Mutations in a minibinder against a Bacillota hydrolase

The target is a hydrolase from Bacillota.

Target sequence: MMKEIIRIDRDDCVLVAIDYQAKLLPAMEDSKTIEKNTVKLAKGLATIGIPKIVTTQYSKGLGQTTEEVAEALGDFDPVDKASFSAYGDENFRKRLEESKKKTVILAGIETHICVEQTALDLLQSGYQVVLAADCCGSRNYKNHEISVMRLSAAGVVMSSGESILYEILKSAKSPEFKEISAIVK

Starting binder sequence: RYTVAEVRRMARELAADFPDQELLDDVFDGLVDGVLEDNPDNTDPDTVPAEDAELILGYIDVFFVR

Folding the sequences together gives this model.
Amino acid sequence: MMKEIIRIDRDDCVLVAIDYQAKLLPAMEDSKTIEKNTVKLAKGLATIGIPKIVTTQYSKGLGQTTEEVAEALGDFDPVDKASFSAYGDENFRKRLEESKKKTVILAGIETHICVEQTALDLLQSGYQVVLAADCCGSRNYKNHEISVMRLSAAGVVMSSGESILYEILKSAKSPEFKEISAIVK
Amino acid sequence: RYTVAEVRRMARELAADFPDQELLDDVFDGLVDGVLEDNPDNTDPDTVPAEDAELILGYIDVFFVR
Repeated sequence: MMKEIIRIDRDDCVLVAIDYQAKLLPAMEDSKTIEKNTVKLAKGLATIGIPKIVTTQYSKGLGQTTEEVAEALGDFDPVDKASFSAYGDENFRKRLEESKKKTVILAGIETHICVEQTALDLLQSGYQVVLAADCCGSRNYKNHEISVMRLSAAGVVMSSGESILYEILKSAKSPEFKEISAIVK
Repeated sequence: RYTVAEVRRMARELAADFPDQELLDDVFDGLVDGVLEDNPDNTDPDTVPAEDAELILGYIDVFFVR
């Protein structure tokens, strides 16, 4: 049976940004590139008007979302969790259900822990999941690679921040094209 | 109960191969502050209950051990 082709509908998607915290992000392999890519994606989605849900892992101990990612996201109230899967947190599930969106654009750290567990729970709960893989990372790149392969085999759509933004725009004639082009460059 | 110094020594041993030991110490300090804030009945800032030591070491083990 051929898999259904999943495309992102700008009216039916939500960004889920996982644990981009000041005390976690610097530990990632290639952390500066991950943060730069995430800033572009977050700014682009905010410009288009895509809603977002932002998580933190035990922020009292592990810090807040980094200043650069937080600025790019705009206004948000983070869901602070003790579970690795964001879907294991009751407040996260409530916000996700209230969004009424069927497609989750997923980004975060660590790819093979919180991101992976969240992606699998979302799939099992009936959401379509698109991973911004270049906005994700792990302390060991091999764990990131293995996780991406596992998630792809499970039905997560693998993509990149730039690809996601242009997929949503569909056309250089879109009203947001100039702004998005400037962000991704 | 453990002293904070004992837990810090355990954390440093556990994450000895983590490249940025200054970040590790900063993380450790944040975790201690978090558990003390979560347990306001604990008035001794130089010690933590065993369960809080386990939580601190657990987060270091999961996120800062290579």

All structures and outcomes described here are computed predictions, and none has been measured.

Round 1. When D26S is put into the binder, predicted affinity for the target holds about level. Asp26, in the binder's second helix, hydrogen bonds to target Lys23 through its backbone, and serine does the same. A backbone bond needs no particular side chain, which may be why losing the negative charge matters little here. The starting design remains the incumbent.

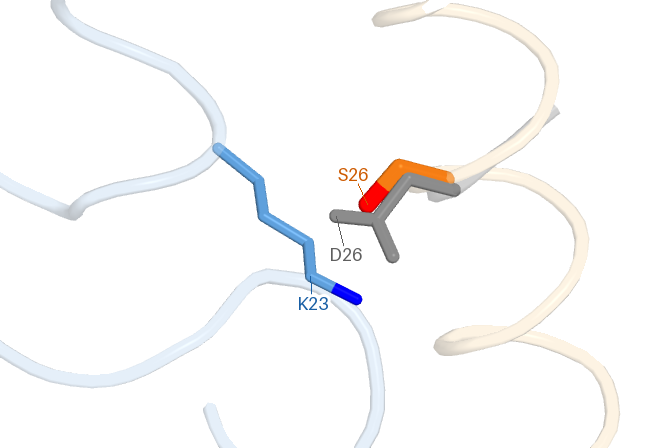
Close-up of D26S beside target Lys23, with the old side chain in gray, the new one in orange and target residues in blue. These views use one predicted model apiece and draw its polar contacts as dashes; a bond that most other predictions lack is treated as absent in the text.

Round 2. The predicted effect of V27A is stronger binding. Position 27, also in the second helix, rests against target Lys23 as either valine or alanine, and the differences appear around it. Binder Leu23 now reaches target Lys23, binder Leu31 forms a backbone-to-backbone hydrogen bond with target Gly61, and binder Phe63 gains contact with target Leu62. Binder Asp26 loses its backbone bond to Lys23, although it forms a salt bridge with that residue in the new model. Trimming the branched side chain plausibly lets the helix settle closer to the target. V27A is carried forward.

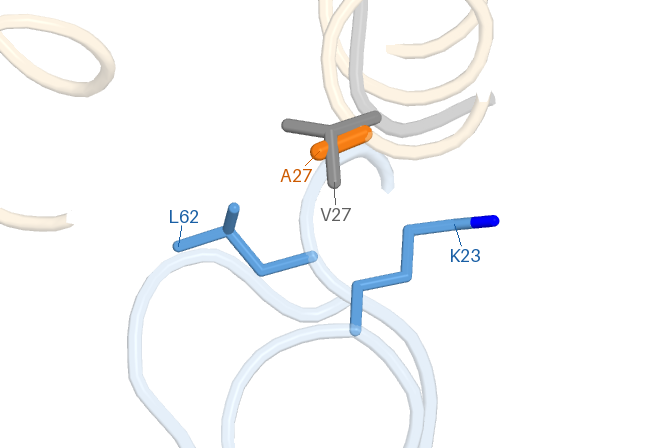
Close-up of V27A with target Lys23 and Leu62.

Round 3. According to the prediction, the D38V/Y59N/F64K variant binds far worse than the incumbent. The model cannot place it reliably, so only the former contacts are known. Binder Asp38, in the second helix, hydrogen bonds to target Tyr58 and forms a salt bridge with target Lys60, and a valine side chain can do neither. Binder Tyr59, in the third helix, hydrogen bonds to target Gln57 and lies against Gln57, Tyr58 and Leu62, a surface that asparagine is probably too small to cover. In the binder's C-terminal loop, lysine replaces the Phe64 ring that touches target Leu24. Any of these changes could be responsible, and none is kept.

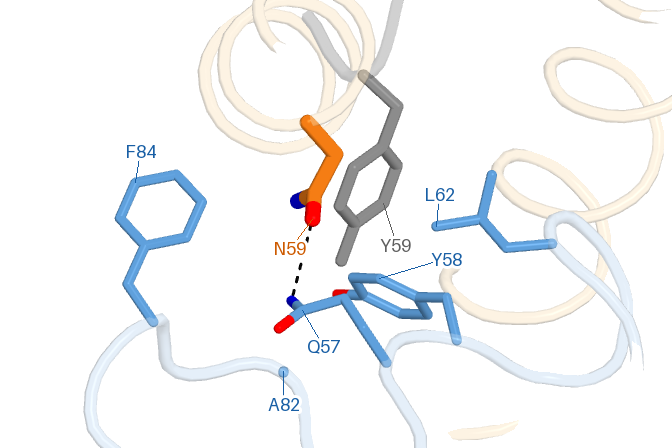
Close-up of Y59N with target Gln57, Tyr58, Leu62, Ala82 and Phe84.

Round 4. For D26L/D38V/F63K, the computed call is binding greatly weakened relative to the incumbent, with no dependable bound arrangement. The first two mutations remove the acidic groups that pair with target Lys23 and Lys60. The third replaces binder Phe63, which sits at the end of the third helix among target Leu24, Gln57, Leu62 and Phe84 while its backbone bonds to target Arg139. A lysine there would bring a charge into largely nonpolar surroundings, close to an arginine. These possible costs cannot be separated, and the incumbent stands.

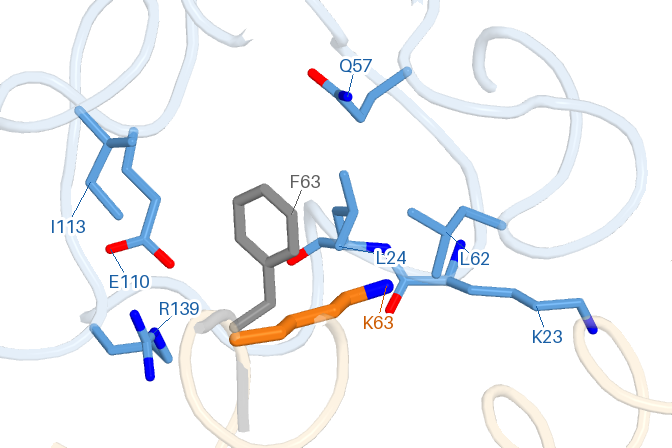
Close-up of F63K, with the variant laid onto the earlier design's pose, showing target Lys23, Leu24, Gln57, Leu62 and Arg139.

Round 5. For the L23Q/L31I/F63N/R66I variant, binding is expected to deteriorate sharply, and its position on the target is uncertain. In the incumbent, binder Leu23 lies against target Lys23, Pro26 and Ala27, and binder Leu31 against target Tyr58, Gly61 and Leu62. Glutamine makes the first site more polar, and isoleucine moves the branch point at the second. Asparagine removes the ring at binder position 63, while the terminal Arg66 has only a marginal contact with target Arg139 to lose. Poorer nonpolar packing is a reasonable but unproven explanation. The set is discarded.

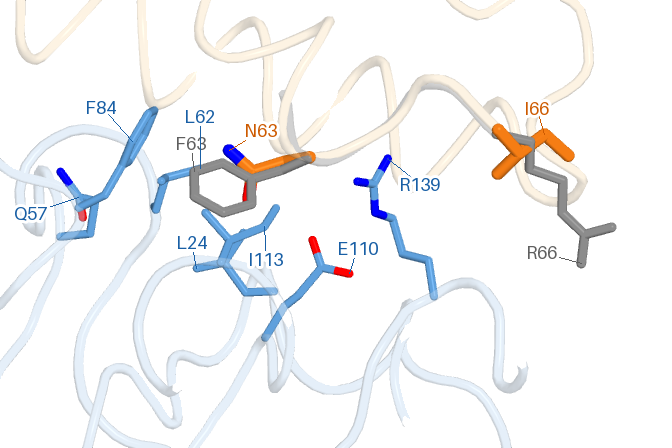
Close-up of F63N/R66I with target Leu24, Gln57, Leu62, Phe84 and Arg139.

Round 6. The predicted change in binding for F63V is a large decrease, and the variant finds no well-defined place on the target. This single mutation isolates binder position 63. Valine is hydrophobic, but it is probably too short to span target Leu24, Gln57, Leu62 and Phe84 as the phenyl ring does, and its branching near the backbone is less favorable in a helix. Phe63 stays.

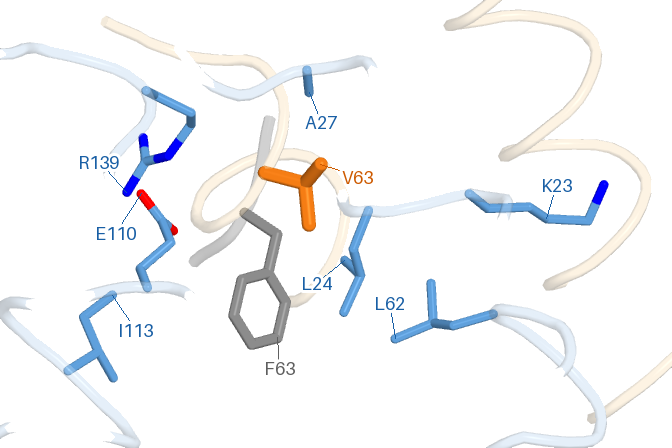
Close-up of F63V with target Leu24, Leu62, Ile113 and Arg139.

Round 7. Putting E37M/D38Q/F63Y into the binder makes predicted affinity fall steeply. Binder Glu37 lies against target Lys60, whereas methionine makes no lasting contact. Binder Gln38 keeps the hydrogen bond to target Tyr58 and rests against it, but the neutral amide cannot form the salt bridge with Lys60. Binder Tyr63 retains target Leu24, Leu62 and the backbone bond to Arg139, yet loses Gln57 and Phe84. The added hydroxyl may keep the ring from seating fully, though the loss of both acids near Lys60 could matter as much. The incumbent is unchanged.

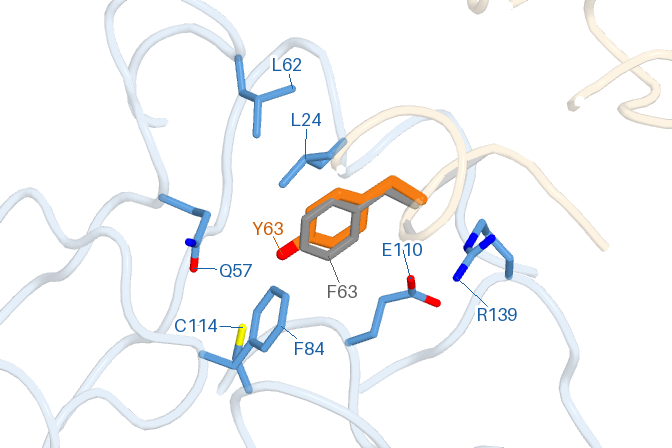
Close-up of F63Y with target Leu24, Gln57, Leu62, Phe84 and Arg139.

Round 8. The expected effect of F63L is much weaker binding, with no trustworthy model of the complex. Leucine is longer than valine and well suited to helices, so hydrophobicity and helix preference are apparently not enough at binder position 63. Taken with round 6, this suggests that the site formed by target Leu24, Gln57, Leu62 and Phe84 needs the size and flat shape of a phenyl ring. Phe63 is again retained.

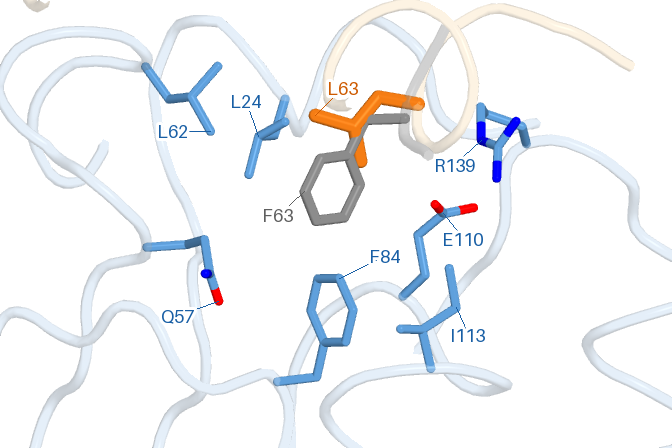
Close-up of F63L with target Leu24, Gln57, Leu62, Phe84 and Arg139.

Round 9. The prediction has L23V/D26K/A27W binding far worse than the incumbent, and its placement is unresolved. All three positions lie on the stretch of the binder's second helix that faces target Lys23. Valine shortens the side chain that also reaches target Pro26 and Ala27. Lysine at binder position 26 replaces a salt bridge with a pairing of like charges, and tryptophan adds great bulk where shrinking valine to alanine helped. Crowding and repulsion are both plausible, and none of the mutations is adopted.

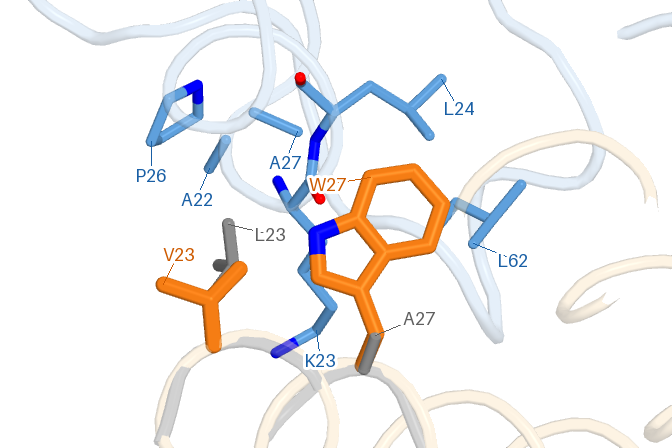
Close-up of L23V/A27W, with the variant laid onto the earlier design's pose, showing target Lys23, Leu24, Pro26 and Ala27.

Round 10. The computed call for A27P/V35I/D38P/L55V is binding severely weakened, without a reliable bound structure. Proline lacks a backbone amide hydrogen and tends to disrupt helices, and here it enters the binder's second helix twice, once in place of the Asp38 that engages target Tyr58 and Lys60. The milder changes affect binder Val35, whose backbone bonds to Tyr58, and binder Leu55, which touches Tyr58 from the third helix. A distorted helix is a likely cause, although no mutation is isolated. The incumbent stays.

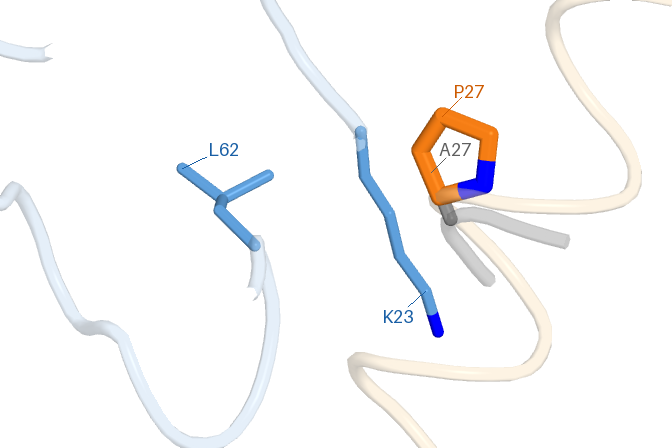
Close-up of A27P with target Lys23 and Leu62.

Round 11. For the D26S/G30S/F64Y variant, binding is expected to improve. Binder Ser26 replaces the salt bridge to target Lys23 with a hydrogen bond. Binder Gly30, in the second helix, only grazes target Lys23, Lys60 and Gly61, whereas serine rests against Lys23 and hydrogen bonds to the backbone of Gly61. In the binder's terminal loop, Tyr64 gives up the contact with target Leu24 and bonds to the backbone of Lys23. The new hydroxyl groups appear well placed to satisfy polar groups on the target. D26S alone made little difference in round 1, which points toward the other two mutations, but that test preceded V27A. All three are carried forward.

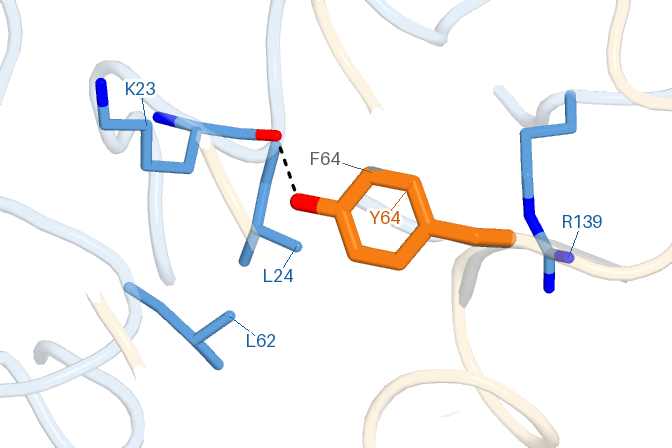
Close-up of F64Y with target Lys23, Leu24, Leu62 and Arg139.

Round 12. The predicted change in binding for E37A is essentially none. Binder Glu37 lies alongside target Lys60 without forming a salt bridge, and alanine only brushes it. The glutamate therefore seems dispensable while binder Asp38 supplies the charge partner for that lysine. The round 11 design remains the incumbent.

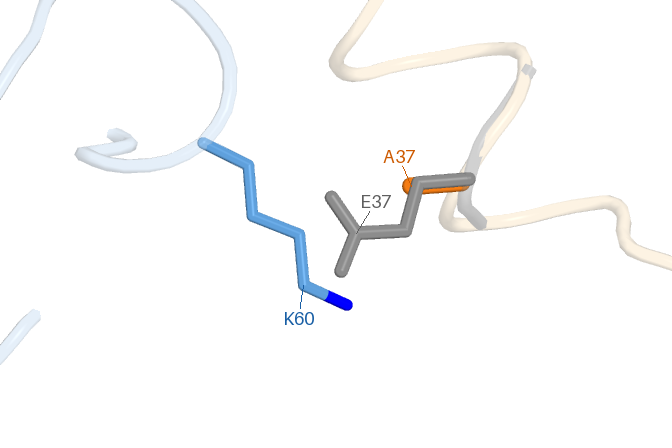
Close-up of E37A with target Lys60.

Round 13. With L23I/L31M/V62A/Y64T in the binder, expected affinity drops a long way, and the model cannot settle on a bound position. Isoleucine reshapes the side chain that faces target Lys23, Pro26 and Ala27. Methionine puts a more flexible chain where binder Leu31 fits against target Tyr58, Gly61 and Leu62. Alanine shortens binder Val62, which contacts target Phe84 from the third helix, and threonine is probably too short to reproduce the bond from binder Tyr64 to the target Lys23 backbone. Their individual costs are unknown, and all four are dropped.

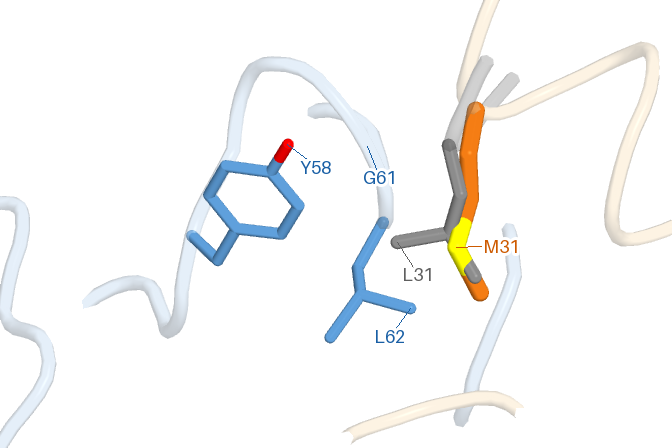
Close-up of L31M with target Tyr58, Gly61 and Leu62.

Round 14. The modelled effect of L23F/E37A/N42D/D61S is that binding gets stronger. Binder Phe23 lies against target Lys23 and Pro26 but lacks leucine's contact with target Ala27. Binder Ala37 again only skims target Lys60. Neither binder position 42, in a loop, nor position 61, in the third helix, makes a persistent target contact before or after mutation. An aromatic face may suit the proline ring and the lysine's aliphatic chain, but the contacts do not clearly explain the gain, and no single mutation can be credited. The variant becomes the incumbent.

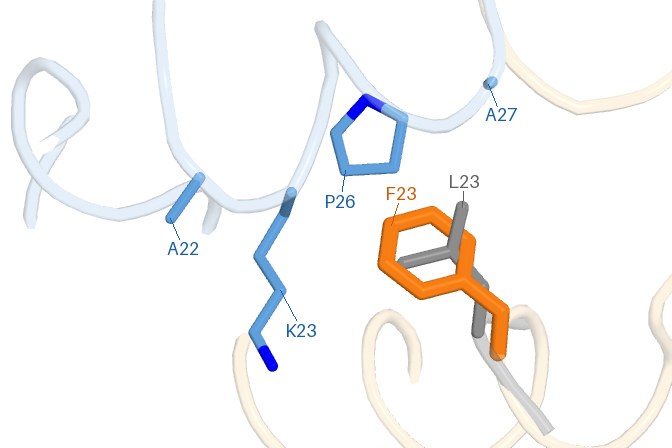
Close-up of L23F with target Ala22, Lys23, Pro26 and Ala27.

Round 15. According to the prediction, F23I/S26E/D38K binds much worse than the incumbent. Binder Ile23 keeps target Pro26 but loses Lys23. Binder Glu26 hardly reaches that lysine despite its complementary charge, and the serine's hydrogen bond disappears. Binder Lys38 loses both the hydrogen bond to target Tyr58 and the salt bridge with Lys60, and the backbone bond from binder Gly34 to Tyr58 goes as well. The second helix seems to loosen at both ends, perhaps partly through repulsion between Lys38 and Lys60. These mutations are not kept.

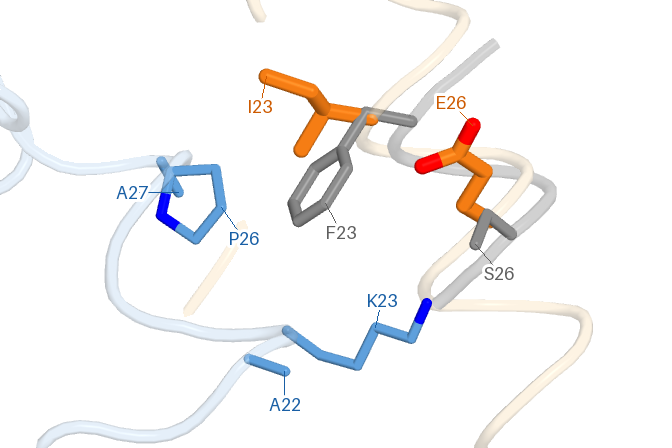
Close-up of F23I/S26E with target Ala22, Lys23, Pro26 and Ala27.

The best design overall comes from round 14 and carries L23F/D26S/V27A/G30S/E37A/N42D/D61S/F64Y. It is predicted to bind far better than the starting design, and its interface is modelled with confidence.

Final binder sequence: RYTVAEVRRMARELAADFPDQEFLDSAFDSLVDGVLADNPDDTDPDTVPAEDAELILGYISVFYVR

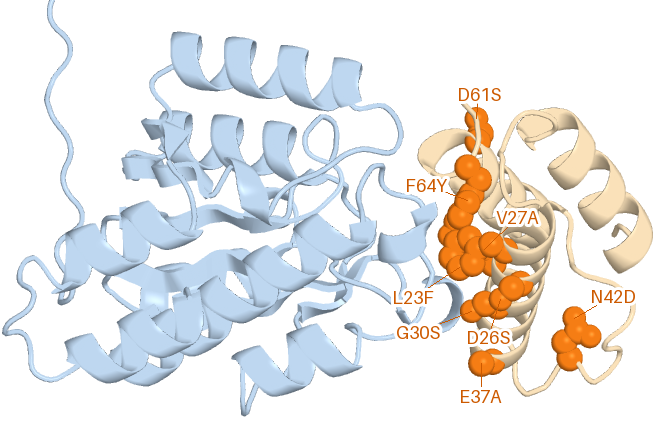
The whole final complex, with the target in pale blue, the binder in pale orange and side chains that differ from the start as orange spheres.

Against this target, the predictions most clearly favor phenylalanine at binder position 63, set among target Leu24, Gln57, Leu62 and Phe84. Valine and leucine each fall far short as single substitutions, and tyrosine, asparagine and lysine appear only in much poorer variants. Around this ring, the backbone of the binder's C-terminal residues bonds to target Arg139, and binder Val62 touches Phe84.

Near target Lys23, the predictions favor small side chains on the second helix: alanine at binder position 27 and, as part of a combination, serines at 26 and 30. These are flanked by Phe23 against target Pro26 and by Tyr64, which bonds to the Lys23 backbone. Around target Tyr58, the favored designs retain binder Leu31, Leu55 and Tyr59 for packing, Gly34 and Val35 for backbone hydrogen bonds, and Asp38 to engage both Tyr58 and Lys60. Every variant lacking Asp38 is predicted to bind far worse, although each carries other mutations too, whereas binder position 37 tolerates alanine. The predictions argue against replacing Phe63 and, less directly, against prolines in the second helix, bulk at position 27 and positive charges facing target Lys23 or Lys60.